The chemical problem at this site is how to cover a strongly acidic surface without stranding its charges. The target, 60S ribosomal protein L22 from Candidatus Bathyarchaeota, presents several carboxylates interspersed with tyrosines and aliphatic side chains, and taking water away from a carboxylate is costly unless something compensates.

Target sequence: MEITVDASELKDEGKEVIQGLADFMKEKTRAEVTNESNKVKVKGETITVTKKYLRVLVKKYLHKAELKEYYRVISGDEDTLKIKERKIEED

Starting nanobody (VHH): QVQLVESGGGLVQAGGSLRLSCAASGIRLHYLFKAWYRQDPGKQRALVARISLSGSTKYDDSVKGRFTISRDNAKNTVHLQMNSLKPEDTAVYYCNAHRRGQGLNYWGQGTQVTVSS

Every structure and binding outcome here is a computational prediction, not a measurement. Numbering runs sequentially along each chain, without an antibody scheme. All mutations are in the binder, and each variant is built from and compared with the incumbent, the best design so far.

## S54D and Q102L

Combining S54D with Q102L gives a large predicted loss. In the incumbent, binder Ser54 in CDR2 hydrogen-bonds to target Glu13 through both backbone and side chain, while binder Gln102 in CDR3 bonds to target Glu85 and the backbone of Arg86 and Ile88. The variant cannot be placed reliably. Aspartate may repel Glu13, and leucine cannot make glutamine's hydrogen bonds, so either could be responsible.

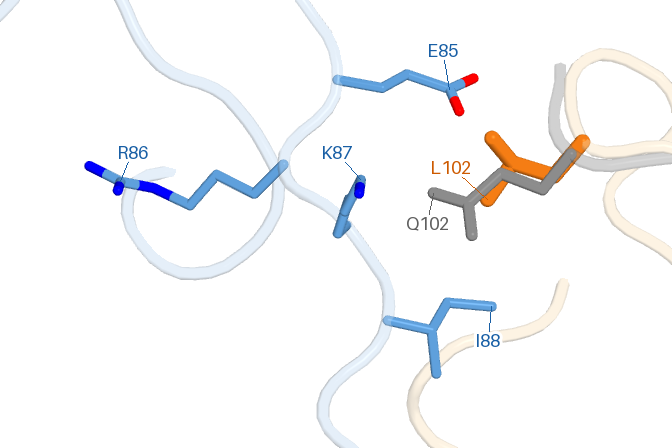
Q102L overlaid on the earlier pose near target Glu85 to Ile88, with the old side chain gray, the new one orange and target residues blue. Only one of the repeated predictions is pictured each time, with dashes for its possible hydrogen bonds; some don't hold up in repeat predictions, and the text doesn't count them.

## R50Q and G101W

With R50Q and G101W, computed binding stays about level, and neither is kept. Binder Arg50 in CDR2 bonds to the backbone of target Asp12, whereas glutamine finds no lasting partner. In CDR3, tryptophan reaches beyond glycine to lie against target Glu9 and Glu85 and bond to the Glu9 backbone. Binder His30 and Gln102 lose hydrogen bonds, so gains and losses may cancel.

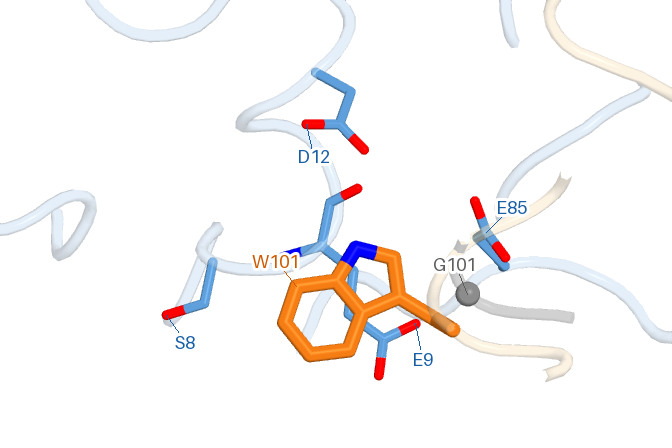
G101W with target Ser8, Glu9, Asp12 and Glu85.

## L53H and G101S

The pair L53H and G101S is expected to reduce affinity sharply. Binder Leu53 in CDR2 normally rests against target Tyr70 and Tyr71, with its backbone bonded to Glu13, while binder Gly101 only grazes target Glu85. No trustworthy complex emerges for the variant. Polar histidine may suit the tyrosine patch poorly, though its effect cannot be separated from the serine's.

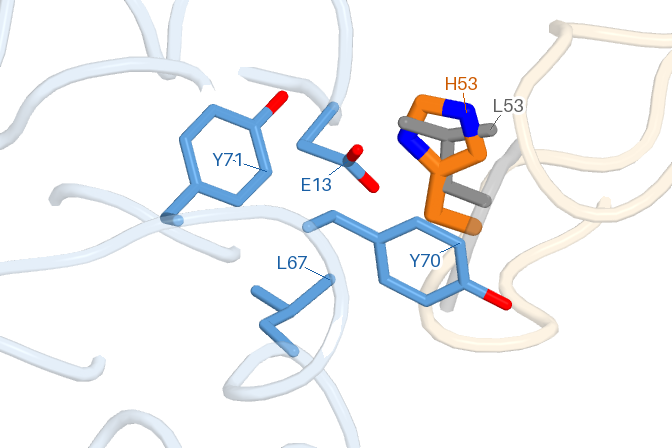
L53H beside target Glu13, Leu67, Tyr70 and Tyr71.

## S52A

S52A is predicted to be helpful, and this variant becomes the incumbent. Serine at this CDR2 position touches target Glu13 and hydrogen-bonds to it, while alanine keeps only the packing. The contacts alone do not explain the gain. Perhaps, with binder residues 53 and 54 already bonding to Glu13, another hydroxyl does not repay the cost of shedding its water.

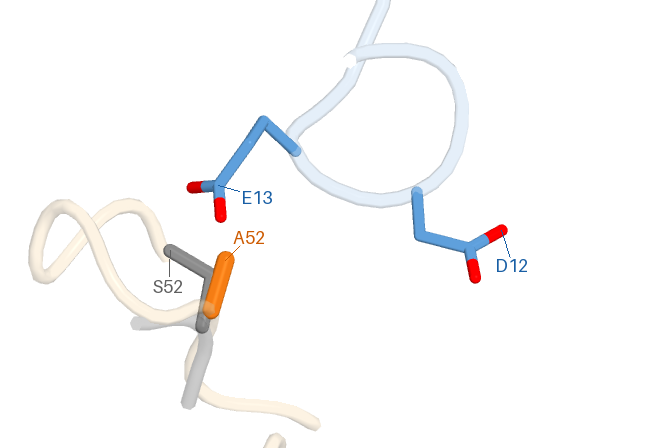
S52A next to target Asp12 and Glu13.

## R99W

After R99W, computed binding goes down steeply. Binder Arg99 in CDR3 forms a salt bridge with target Glu85 and a hydrogen bond to the Tyr70 backbone. The tryptophan variant has no dependable placement, but a rigid, neutral ring is plausibly a poor substitute for a flexible cation beside a carboxylate.

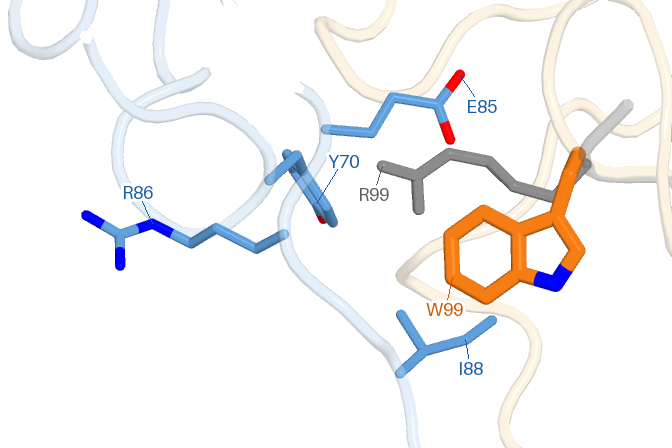
R99W superimposed on the earlier pose, with target Tyr70, Glu85, Arg86 and Ile88.

## G101R

G101R is expected to enhance affinity and is carried forward. Where glycine hardly reaches the target, arginine lies along Glu9 and Glu85 and forms salt bridges with Asp12 and Glu85. Binder Arg99 gives up its bond to the target Tyr70 backbone, apparently an affordable price for putting positive charge into this acidic cluster.

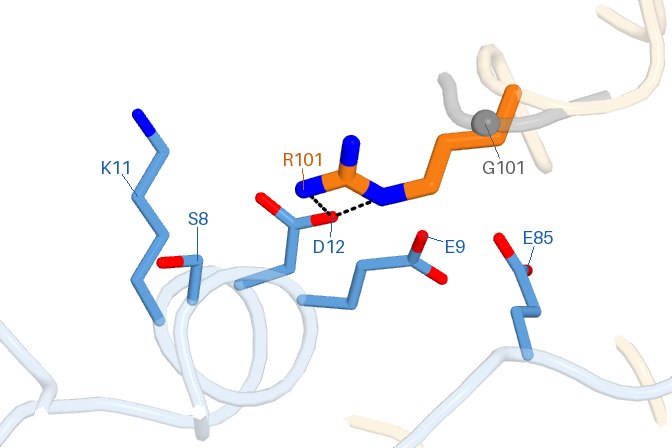
G101R among target Ser8, Glu9, Lys11, Asp12 and Glu85.

## L32Y and S56I

When L32Y and S56I are made together, the modelled interface improves, and both join the incumbent. In CDR1, tyrosine packs against target Ile88, which leucine only brushes. In CDR2, isoleucine trades serine's hydrogen bonds to target Glu16 and the Glu13 backbone for packing against Glu16. Better surface coverage is a reasonable explanation, but neither mutation can be credited individually.

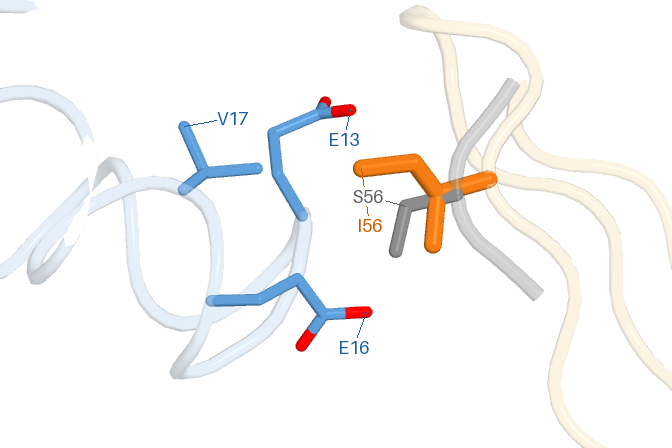
S56I with target Glu13, Glu16 and Val17.

## S54K

S54K is predicted to be very harmful. Binder Ser54 hydrogen-bonds to target Glu13 while tucked against Leu67, and with lysine there the model finds no convincing binding mode. A positive charge looks attractive beside a glutamate, but this spot probably depends on a short side chain with a well-placed hydroxyl.

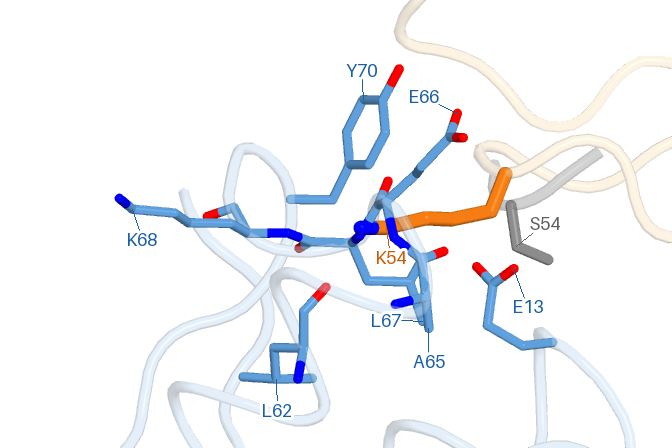
S54K laid over the earlier pose, with target residues including Glu13, Ala65, Leu67 and Tyr70.

## L53H and S54Y

With L53H and S54Y, the modelled interface deteriorates badly. Both binder positions retain their backbone bonds to target Glu13. Histidine touches target Glu13 and Tyr70 but loses Tyr71, while tyrosine spreads over target Glu13, Val17, Ala65 and Leu67 without replacing serine's side-chain hydrogen bond. Binder Arg50 and Gln102 also lose bonds, to the target Glu13 backbone and Glu85 respectively. The extra packing seems unable to replace these specific interactions.

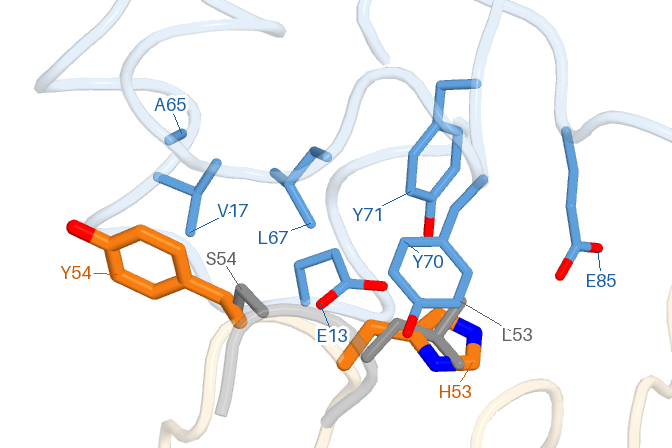
S54Y and L53H with target Glu13, Val17, Ala65, Leu67, Tyr70 and Tyr71.

## I56Q

I56Q is predicted to be harmless but no better, so isoleucine stays. Packing shifts from target Glu16 to Val17, and binder Arg101 now sits near the like charge of target Lys11. Since polar glutamine does about as well, position 56 apparently does not require a hydrophobic side chain.

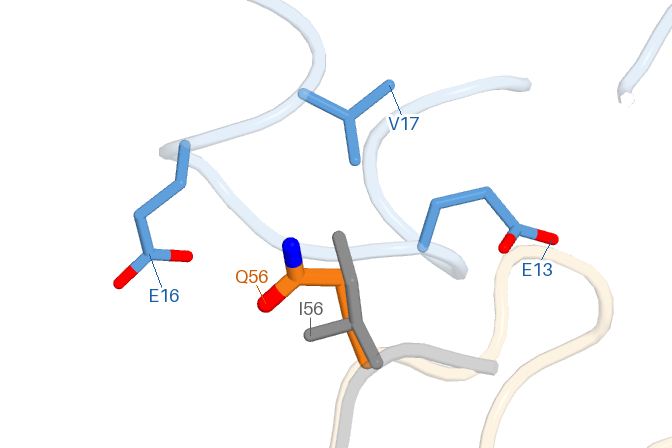
I56Q alongside target Glu13, Glu16 and Val17.

## F33H

F33H brings a predicted loss. Binder Phe33 in CDR1 covers target Asp12 and Glu13, and histidine replaces that packing with a hydrogen bond to Glu13. Binder Leu53 shifts from target Tyr71 toward Glu13, and binder Ile56 loses target Glu16, although binder Arg101 gains a bond to the target Ser8 backbone. The phenyl ring may be valuable partly because it holds its neighbours in place.

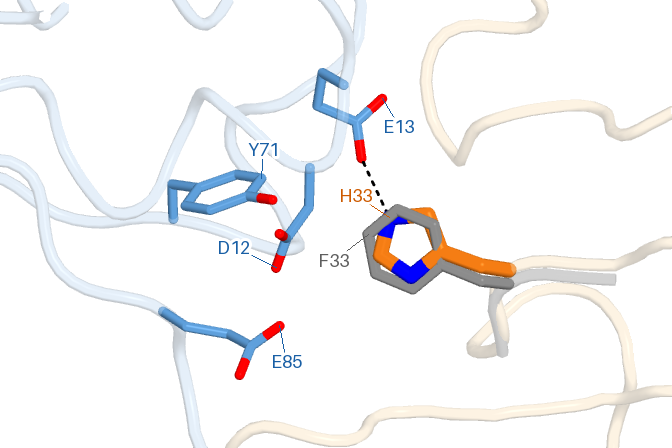
F33H near target Asp12, Glu13, Tyr71 and Glu85.

## Y31L

Y31L leaves computed binding essentially unchanged and is not adopted. Binder Tyr31 in CDR1 contacts target Tyr70 and Ile88, whereas leucine keeps only Ile88. Binder Tyr32 picks up a hydrogen bond to target Glu90, so the missing contact may be either compensated or unimportant.

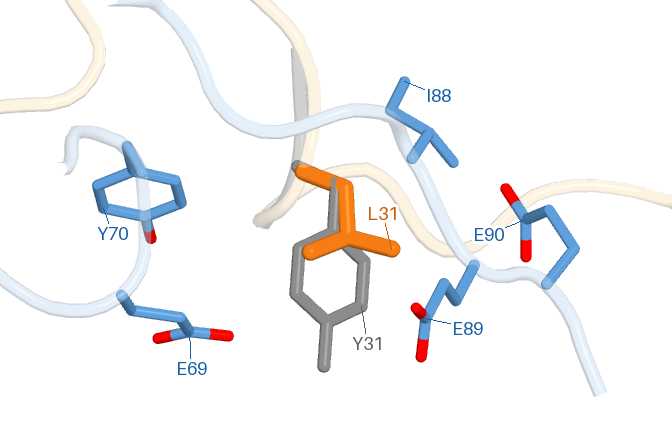
Y31L with target Glu69, Tyr70 and Ile88 to Glu90.

## L53K and I56V

A large predicted loss follows from L53K with I56V. In the incumbent, these side chains meet the target's Tyr70 and Tyr71 pair and its Glu16, respectively, but the variant's position is too uncertain to read contacts from. Given that position 56 tolerates glutamine, a charged lysine on the aromatic patch is the likelier cause, though it is not tested alone.

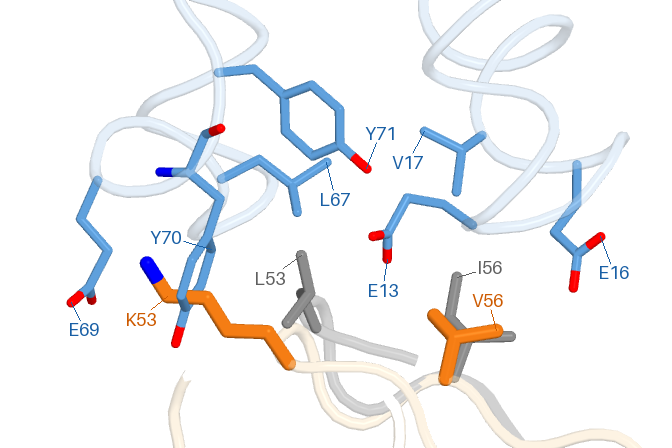
L53K and I56V overlaid on the earlier pose, with target residues including Glu13, Glu16, Tyr70 and Tyr71.

## Y31S

Y31S makes little difference to predicted affinity, and the incumbent stands. Serine scarcely reaches target Tyr70 and Ile88, both of which tyrosine packs against. Together with the leucine result, this suggests that the binder's ring at 31 contributes little despite sitting in the interface.

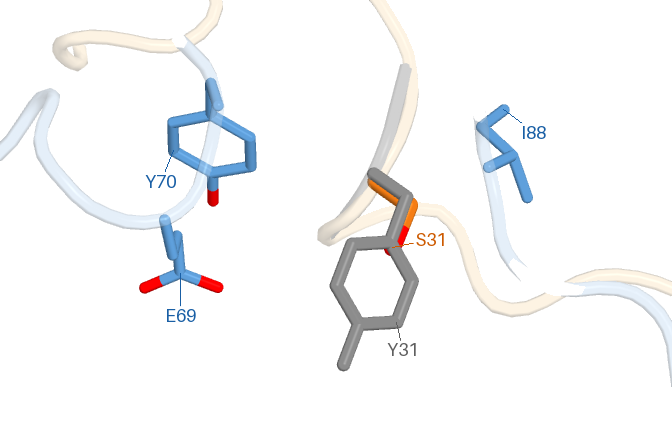
Y31S beside target Glu69, Tyr70 and Ile88.

## Q102H

For Q102H the prediction is neutral, so glutamine remains. Glutamine bonds to target Glu85 and the backbone of Arg86 and Ile88, and touches Lys87. Histidine bonds to the backbone of Glu85 and Arg86 and lies along Glu85 to Lys87, while binder Arg50 gains a bond to the target Asp12 backbone. Either polar side chain seems able to engage this stretch.

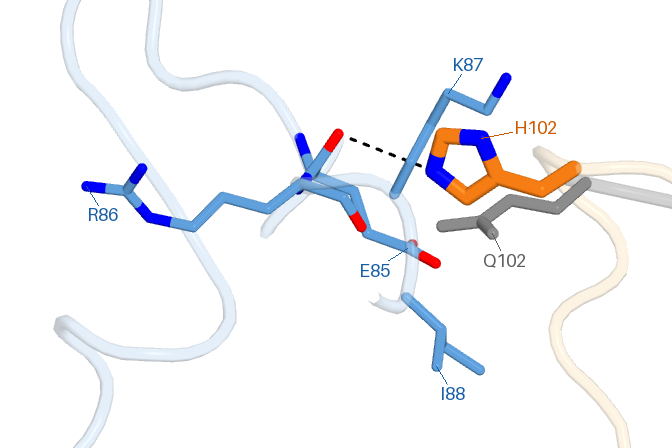
Q102H with target Glu85, Arg86, Lys87 and Ile88.

## A52S and R101G

The reversions A52S and R101G are expected to reduce affinity. Serine regains its hydrogen bond to target Glu13, but glycine forfeits the salt bridges to Asp12 and Glu85, and binder Arg99 and Gln102 lose some contact with target Glu85 to Lys87. This agrees with the earlier separate gains, without showing how the loss divides here.

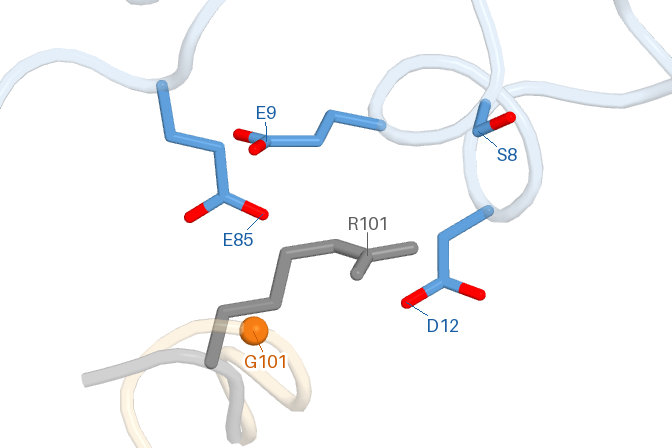
R101G near target Ser8, Glu9, Asp12 and Glu85.

## R99W with Arg101 present

R99W, now in a binder carrying Arg101, Tyr32 and Ile56, is again predicted to be very harmful. This time the complex can be modelled: tryptophan hydrogen-bonds to target Glu85 and contacts Glu85, Lys87 and Ile88, but arginine's salt bridge to Glu85 and bond to the Arg86 backbone are gone. Binder Arg100 takes over the target Asp12 salt bridge from Arg101, and binder Gln102 loses its bond to Glu85. Nearby arginines apparently cannot stand in for Arg99.

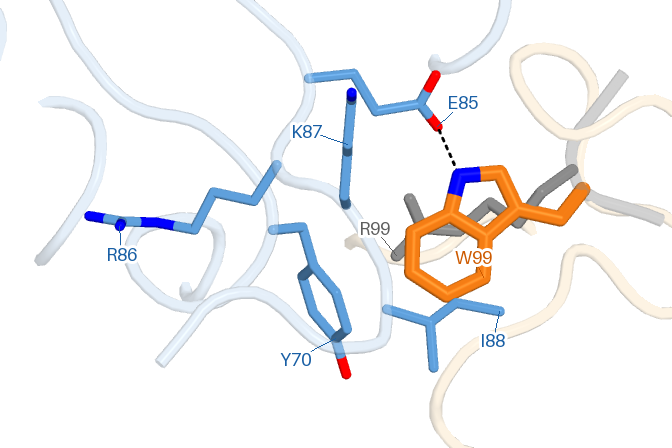
R99W among target Tyr70 and Glu85 to Ile88.

## L53Q and S54T

Computed binding goes far down with L53Q and S54T. No reliable pose shows what becomes of leucine's contacts with target Tyr70 and Tyr71, or serine's with Glu13 and Leu67. Glutamine adds polarity at the aromatic patch, and threonine's methyl group may crowd the hydroxyl out of position. Either or both could matter.

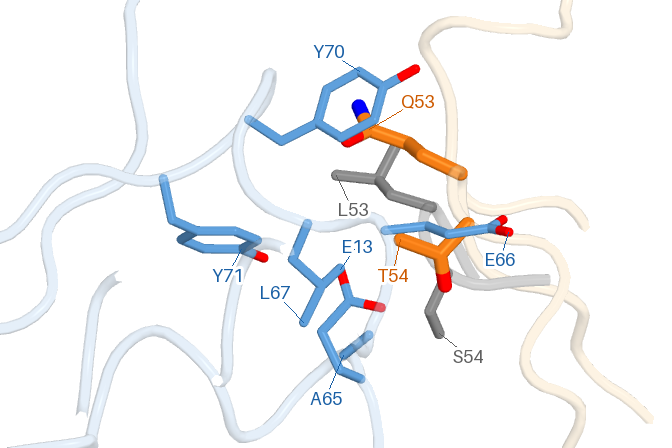
L53Q and S54T with target Glu13, Ala65, Glu66, Leu67, Tyr70 and Tyr71.

## What the target asks of a binder

The best design overall carries L32Y, S52A, S56I and G101R. It has a confidently modelled interface and is predicted to bind far better than the starting nanobody.

Final sequence: QVQLVESGGGLVQAGGSLRLSCAASGIRLHYYFKAWYRQDPGKQRALVARIALSGITKYDDSVKGRFTISRDNAKNTVHLQMNSLKPEDTAVYYCNAHRRRQGLNYWGQGTQVTVSS

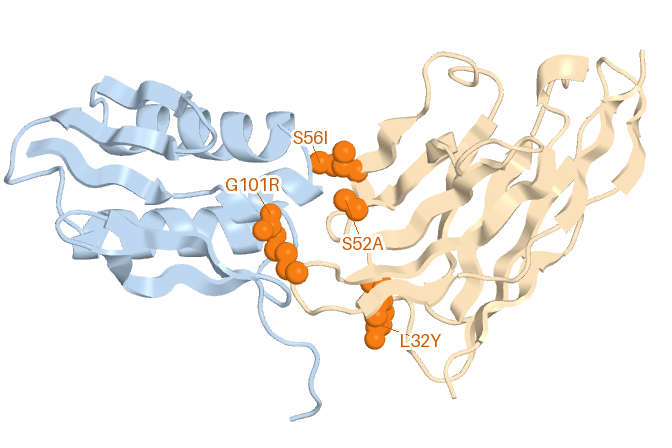
The final complex, with the target pale blue, the binder pale orange and side chains that differ from the start as orange spheres.

The predictions favor arginine at binder positions 99 and 101, where it pairs with target Glu85 and, from 101, Asp12. Around target Glu13 they favor a compact arrangement of binder Phe33, Ala52 and Ser54, with Leu53 against target Tyr70 and Tyr71. Every variant that changes 53 or 54 fares much worse, although Leu53 is never changed alone.

The binder has more freedom elsewhere. Tyr32 and Ile56 are favored as a pair, with glutamine equally acceptable at 56. Position 31 accepts tyrosine, leucine or serine, and 102 accepts glutamine or histidine, both hydrogen-bond donors.

The predictions argue against tryptophan at 99, bulky or charged residues at 54, and polar replacements at 33 and probably 53. Even on this acidic surface, they reward positive charge only where it fits, and at binder positions 33 and 52 they prefer nonpolar packing to another hydrogen bond with target Glu13.